The binder covers a mostly helical surface of a DUF2624 domain-containing protein from Bacillaceae, where nonpolar side chains lie beside lysines, tyrosines and both ends of the chain. Every structure and binding outcome here is predicted from models of the complex, not measured.

Target: MKIVQQIVNKKVNNITPKELLKYSKQYNIPITDQQAHTLVSVIRQQPVNIYNLEERRNLIKQIAQVTDRETARRVNELFQQLM

Starting nanobody: QVQLQESGGGLVQPGGSLRLSCAASGSFISLLGEGWYRQAPGKQREQVATIVLDAFIDYADSVKGRFTISRDNAKNTVYLQMNSLKPEDTAVYYCNAIYRLTKYSKGESWGQGTQVTVSS

Computed backbone of the complex, before any changes:
Amino acid sequence: MKIVQQIVNKKVNNITPKELLKYSKQYNIPITDQQAHTLVSVIRQQPVNIYNLEERRNLIKQIAQVTDRETARRVNELFQQLM
Amino acid sequence: QVQLQESGGGLVQPGGSLRLSCAASGSFISLLGEGWYRQAPGKQREQVATIVLDAFIDYADSVKGRFTISRDNAKNTVYLQMNSLKPEDTAVYYCNAIYRLTKYSKGESWGQGTQVTVSS
């Protein structure tokens, strides 16, 4: 469904640290302010298509590196709901 | 599998307001996305506002700050509050839903459309 994919990719690629912290609290996936800023910087340098498997796996790997494996696993679960 | 019923369209003067409603019914596992599109005579249908997973909201640039999409989960109803209406907003407005039918399949439904006319 093209519009949902476009909206998800647009949000991910343009997310701000404030928004990321808001969603982290909403989905009970706690991250620090510093982690939020770091993740946003990573995404801005390497925009992602969440619906591309290789690109999604790379983003999840980077999330694990900035935070931890459990946080990355939970984020991947959220992405899977969109698939 | 999902039926959508729009309501709330009509004739309004420039600067006025309308609230569109779209009630979803039928069989589905979950709603993935819901939104409003519009089509003016002689133009292509365009996205107006979409809400994904009750959280991620996107608006067309032309309606930002004037329109607000929201959802009532208890009623399975999505709303479009349209304020500061302009003649350029005149169109047939369509509700759209994207939903999960099974673990492996998704569906999409459209409403029949409701006319919004902004004219003095």

Numbering runs sequentially along each chain, without an antibody scheme. All mutations are in the binder, and each mutant is built on and compared with the baseline, the best design so far.

## Mutant 1

What does Ile29→Arg/Asp58→Tyr/Ser105→Thr/Gly107→Ala do to binding?

It is expected to hurt, and no reliable complex emerges. Of these binder residues, only Asp58 had steady contacts, lying against target Ile7 and pairing with Lys10. Tyrosine cannot make that salt bridge, though the other mutations may also contribute.

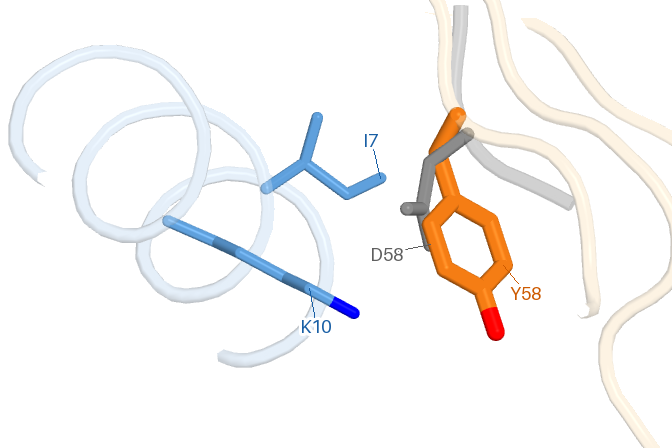
Asp58→Tyr near target Ile7 and Lys10, with the old side chain gray, the new orange and target residues blue. Each close-up shows one of several predicted models, with close polar atoms joined by dashes; the text counts only contacts that most of the models share.

## Mutant 2

How does Gly33→Leu/Leu53→Arg/Asp54→Leu/Ala55→Ser fare?

This set is expected to help and becomes the baseline. In CDR2, Leu54 replaces an unengaged aspartate, nestling against target Tyr27, Leu78 and Leu82 and making a backbone hydrogen bond to Tyr27. In CDR1, Leu33 covers target Ile3 and Val4, where glycine only grazed Val4. Arg53 meets target Gln81 instead of Leu82. Added nonpolar burial plausibly explains the gain, but no mutation is isolated.

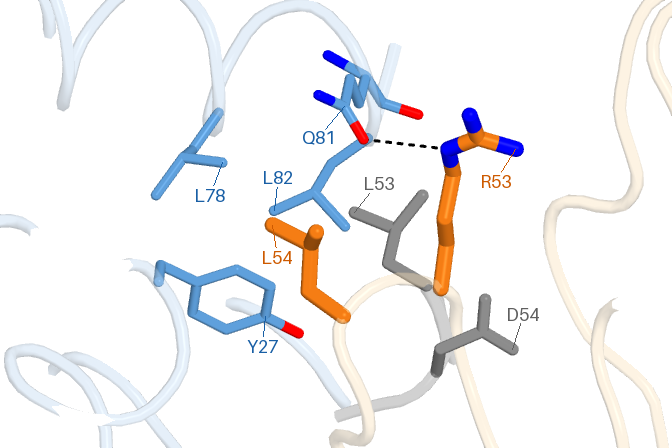
Asp54→Leu and Leu53→Arg with target Tyr27, Leu78, Gln81 and Leu82, the old binder overlaid on the new pose.

## Mutant 3

What follows from Ser55→Thr?

The extra methyl is expected to hurt, leaving the binder's placement uncertain. Ser55 only brushes target Tyr23, Gln26 and Tyr27, so contacts explain little. Branching may disturb the loop's shape.

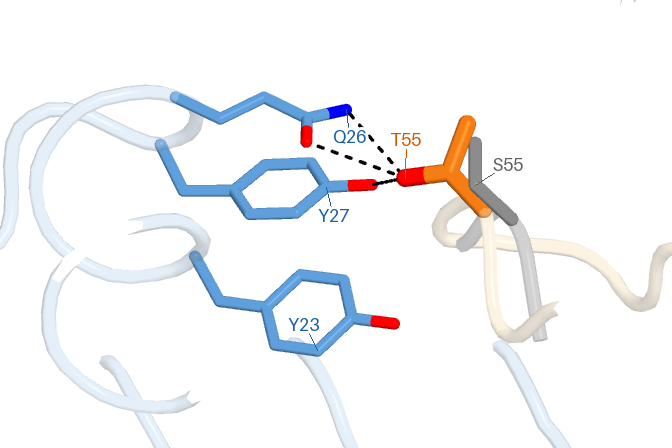
Ser55→Thr beside target Tyr23, Gln26 and Tyr27.

## Mutant 4

And Ser55→Asn/Phe56→Tyr/Arg100→Trp/Lys106→Val?

Together they are expected to hurt greatly, with no dependable pose. Phe56 lay against target Val8, Lys11, Tyr23 and Leu82, where a hydroxyl might fit poorly. CDR3 also gives up Arg100 and Lys106, both hydrogen-bonded to the backbone of target Met83.

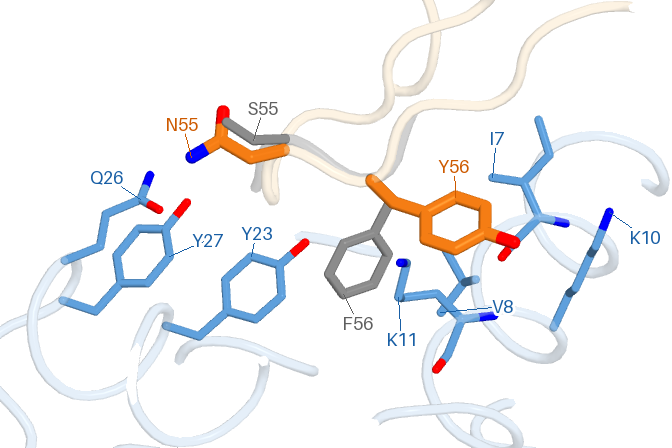
Phe56→Tyr and Ser55→Asn overlaid on the earlier pose, near target Val8, Lys11, Tyr23 and Tyr27.

## Mutant 5

What comes of Leu54→Phe/Phe56→Leu?

The swap is expected to hurt badly, and the model cannot settle on a complex. Both binder residues rested on target Leu82 and both stay nonpolar, which suggests that shape matters too.

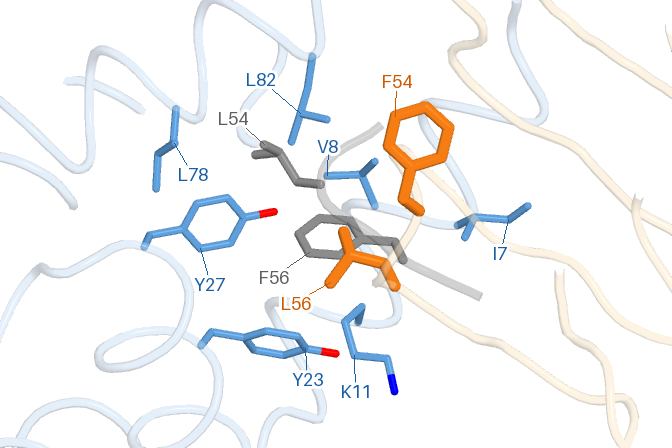
Phe56→Leu and Leu54→Phe among target Val8, Tyr23, Tyr27, Leu78 and Leu82.

## Mutant 6

What is the effect of Phe56→Ile?

Isoleucine is expected to help and is carried forward. It keeps the ring's contacts with target Lys11 and Leu82 but drops Val8 and Tyr23. Ser55 now makes a backbone hydrogen bond to target Tyr23, so the smaller side chain may let the loop seat better.

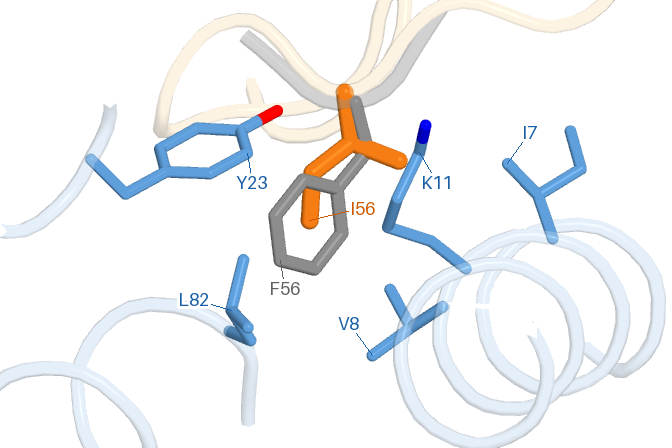
Phe56→Ile with target Ile7, Val8, Lys11, Tyr23 and Leu82.

## Mutant 7

How does binding respond to Leu54→Arg/Ser55→Thr/Ile56→Thr/Asp58→Asn?

The combination is expected to hurt severely and yields no trustworthy pose. It makes the CDR2 residues covering target Leu82 polar and removes the charge paired with Lys10. Any of these changes could be costly.

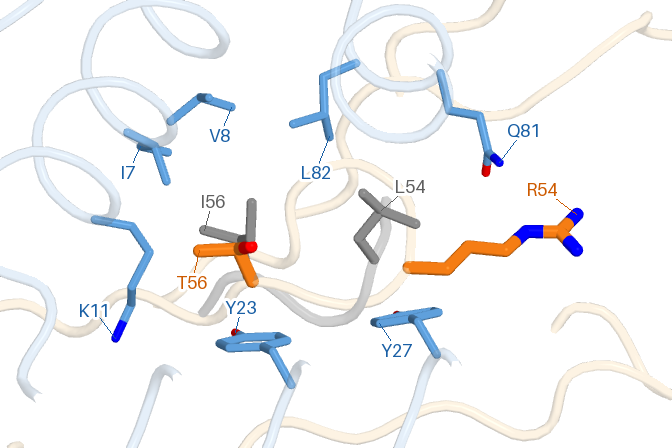
Leu54→Arg and Ile56→Thr overlaid on the earlier pose, near target Lys11, Tyr27 and Leu82.

## Mutant 8

What happens with Leu32→Val/Ser55→Gly?

These mutations are expected to hurt. Binder residue 32 trades target Met1 for Val4, while Gly55 merely skims target Tyr23 and Tyr27, without serine's backbone hydrogen bond. Glycine's flexibility may loosen the loop.

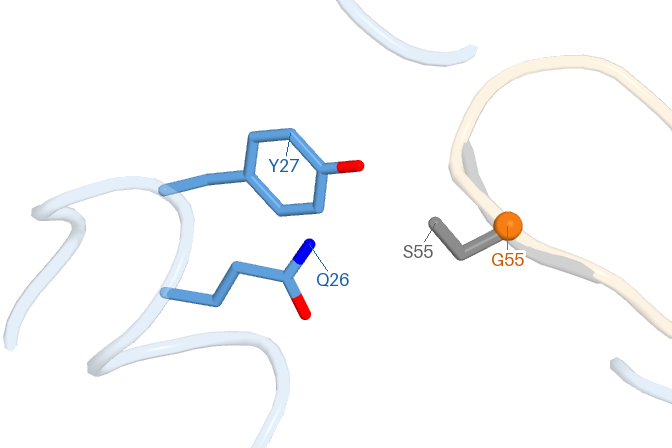
Ser55→Gly beside target Gln26 and Tyr27.

## Mutant 9

Where does Arg100→Phe lead?

It is expected to hurt. The hydrogen bond to the backbone of target Met83 disappears, and the ring hardly reaches target Gln81. Binder Leu54 also loses Tyr27 and Leu78, suggesting that the whole binder shifts.

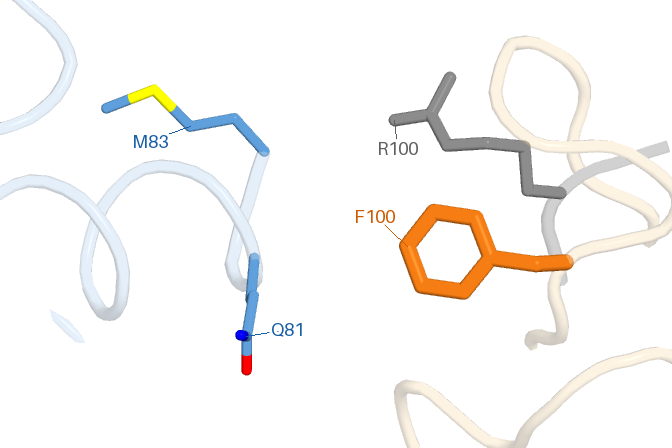
Arg100→Phe near target Gln81 and Met83.

## Mutant 10

What about Leu31→Ile/Leu54→Gly/Leu101→Val/Gly107→Ser?

This mutant is expected to hurt binding. Gly54 loses leucine's hold on target Tyr27, Leu78 and Leu82, the likeliest cause, since the other mutated positions have little or no contact before or after.

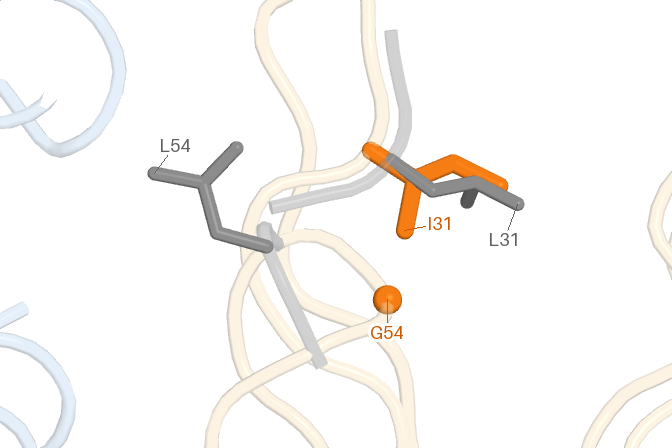
Leu54→Gly and Leu31→Ile, the old binder overlaid on the new pose, with no target residue close enough to draw.

## Mutant 11

How does Leu32→Pro/Val52→Leu/Ile56→Phe/Arg100→Leu compare?

It is expected to hurt a great deal, with no credible placement. The replaced residues touched target Met1, Ile7, Lys11, Leu82 and Met83. Phe56 undoes an earlier gain and proline may distort CDR1, but the causes cannot be separated.

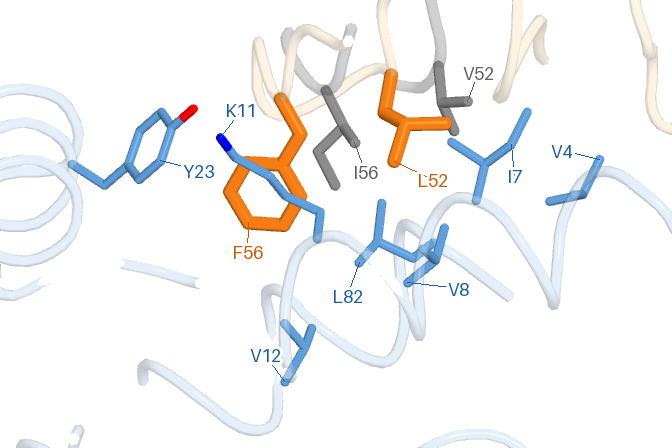
Ile56→Phe and Val52→Leu near target Val4, Ile7, Lys11 and Leu82.

## Mutant 12

What results from Leu54→Met/Gly107→Ser?

The pair is expected to hurt sharply. Although nonpolar, Met54 keeps no steady contact with target Tyr27, Leu78 or Leu82, perhaps because it lacks leucine's compact, branched shape. Binder residue 107 stays off the target.

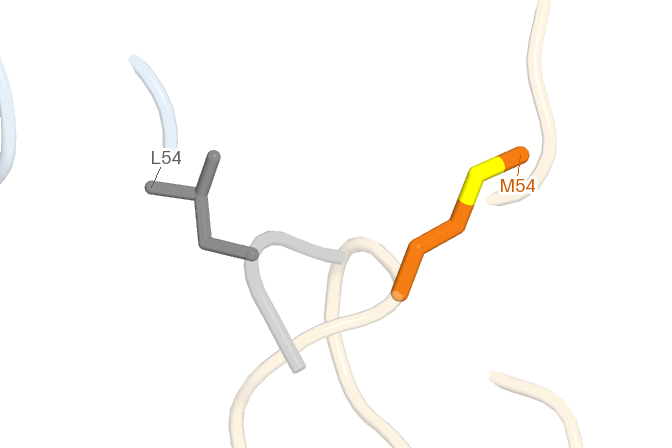
Leu54→Met, the old binder overlaid on the new pose, with no target residue close enough to draw.

## Mutant 13

And Leu54→Gln alone?

Glutamine is expected to hurt greatly. It loses all of leucine's contacts, and new ones from binder Arg53 to target Leu82 and Ser55 to Tyr27 do not compensate. This isolates position 54, where leucine's fit appears essential to the pose.

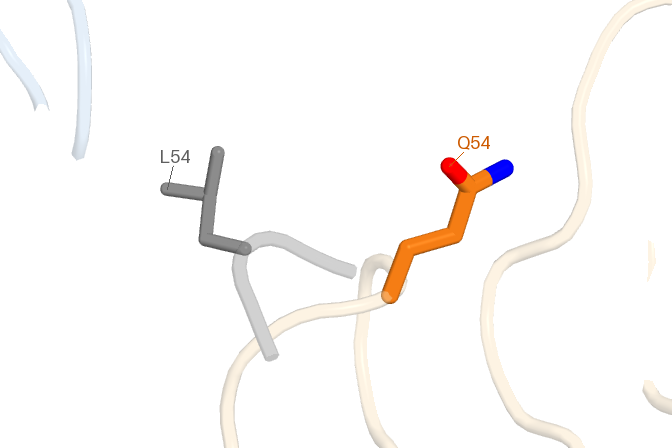
Leu54→Gln, the old binder overlaid on the new pose, with no target residue close enough to draw.

## Mutant 14

What does Asp58→Glu bring?

It is expected to leave binding about the same, so Asp58 stays. Glutamate retains the salt bridge with target Lys10 but leaves Ile7, suggesting that charge matters more here than length.

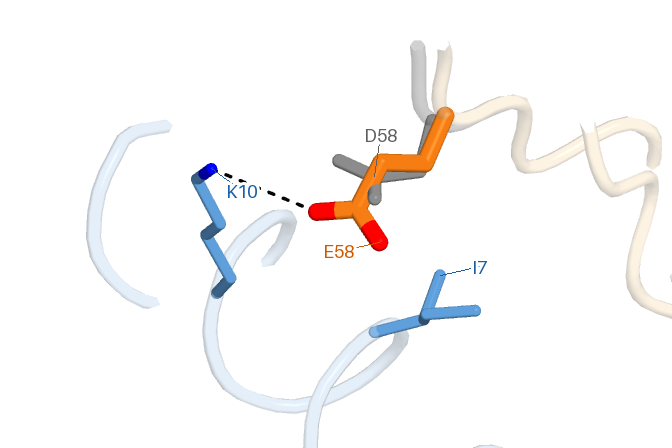
Asp58→Glu with target Ile7 and Lys10.

## Mutant 15

How do Leu32→Lys/Ser55→Ala play out?

They are expected to hurt considerably. Ala55 keeps the backbone hydrogen bond to target Tyr23, whereas Lys32 leaves Met1 and only grazes Val4 and Met83. Binder Arg100 also loses its bond to Met83. A charge in this nonpolar area is the likelier cause.

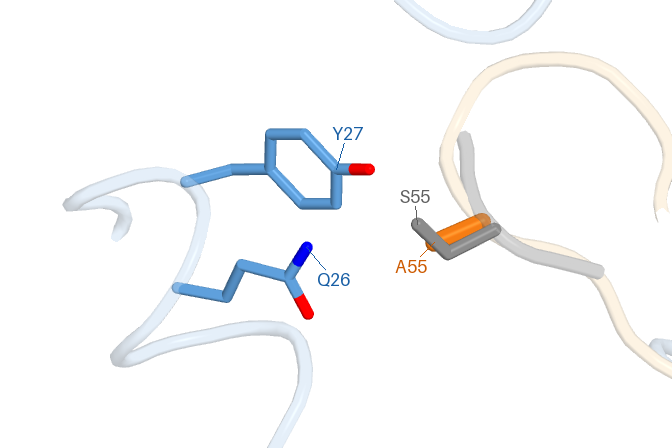
Ser55→Ala beside target Gln26 and Tyr27.

## Mutant 16

What is the outlook for Asp58→Trp/Arg100→Phe?

The two are expected to hurt heavily, and the pose becomes unreliable. Neither ring can reproduce the old polar links to target Lys10 and Met83. Phe100 alone cost less, so tryptophan's bulk or lack of charge probably adds to the damage.

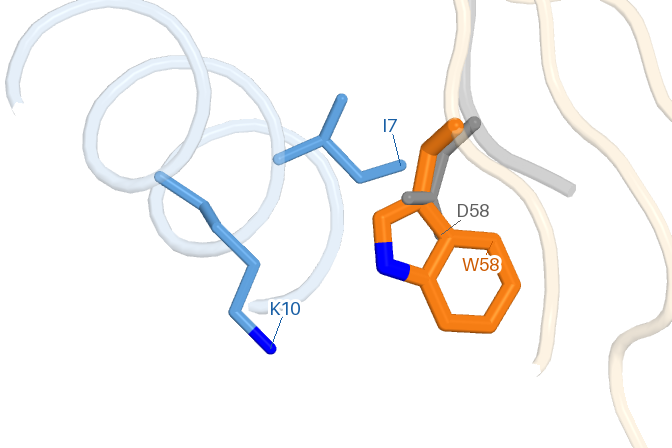
Asp58→Trp near target Ile7 and Lys10.

## Mutant 17

What does Leu33→Glu do?

This mutation is expected to hurt severely, and no convincing complex forms. Leu33 covered target Ile3 and Val4, which offer a buried carboxylate no partner to make up for lost water.

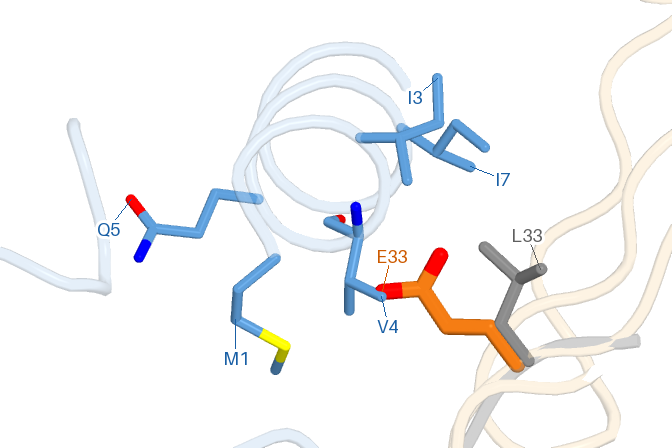
Leu33→Glu overlaid on the earlier pose, near target Met1, Ile3 and Val4.

## Mutant 18

How does Thr50→Leu/Arg100→Phe turn out?

It is expected to help greatly and becomes the baseline. Thr50 scarcely reached target Ile7, but Leu50 presses against both Ile3 and Ile7, taking over Ile3 from binder Leu33. Phe100 rests on target Met83 in place of arginine's hydrogen bond, and binder Leu32 gains Val4 and Leu82.

Because Phe100 alone was unfavorable, Leu50 appears to make the difference, though it is never tested with Arg100. The gain comes despite framework Lys64 approaching the like-charged target Lys10.

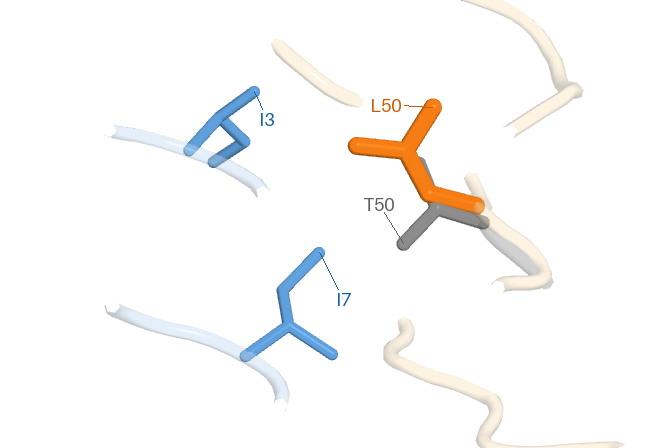
Thr50→Leu with target Ile3 and Ile7.

## Mutant 19

What follows from Leu33→Tyr/Phe100→Ile?

These changes are expected to hurt badly. Tyr33 adds target Ile3 to leucine's contact with Val4, but Ile100 loses Met83. That loss or crowding by tyrosine could be responsible.

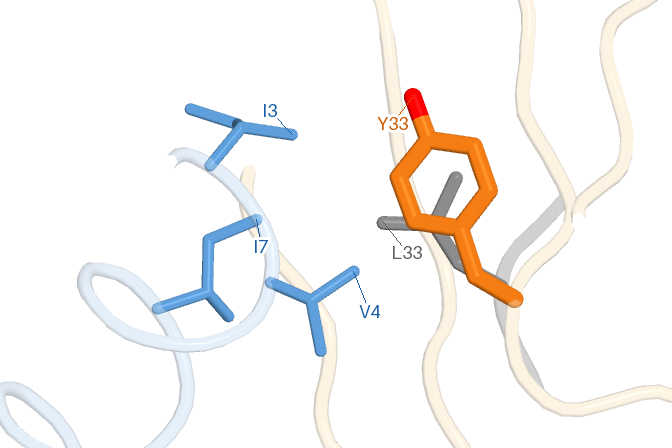
Leu33→Tyr with target Ile3, Val4 and Ile7.

## The resulting design

Mutant 18 is the best overall, with a confidently modelled interface and predicted binding far better than the start. It carries Gly33→Leu/Thr50→Leu/Leu53→Arg/Asp54→Leu/Ala55→Ser/Phe56→Ile/Arg100→Phe.

Sequence: QVQLQESGGGLVQPGGSLRLSCAASGSFISLLLEGWYRQAPGKQREQVALIVRLSIIDYADSVKGRFTISRDNAKNTVYLQMNSLKPEDTAVYYCNAIYFLTKYSKGESWGQGTQVTVSS

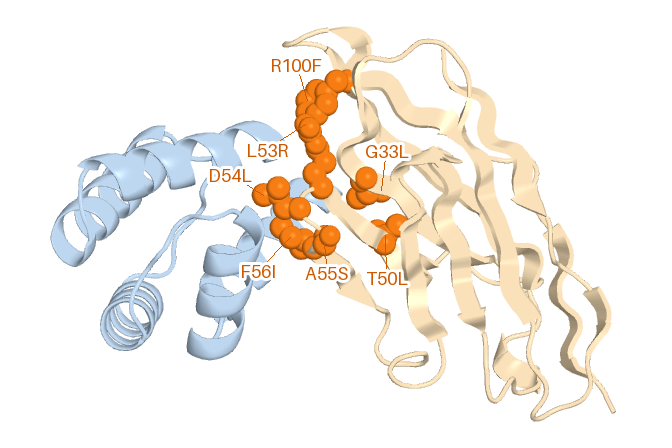
The final complex, with the target pale blue, the binder pale orange and side chains that differ from the start as orange spheres.

## What this target wants

The predictions favor well-fitted aliphatic side chains over two nonpolar patches. Binder Leu32, Leu33, Leu50 and Val52 cover target Ile3, Val4 and Ile7. Binder Leu54 sits against target Tyr27, Leu78 and Leu82, with Ile56 alongside on Lys11 and Leu82.

Around this core, they favor an acidic residue at binder position 58 for target Lys10, serine at 55, and Arg53 against target Gln81. In CDR3, Ile98 and Lys106 cover target Met1, and Lys106 hydrogen-bonds to the backbone of Met83. Phe100 is favored only in the company of Leu50.

They argue against a charge at binder position 33 and probably 32, threonine at 55, and phenylalanine in place of Ile56. Above all, they favor keeping Leu54, since every mutant that replaces it fares worse, even when the substitute is nonpolar.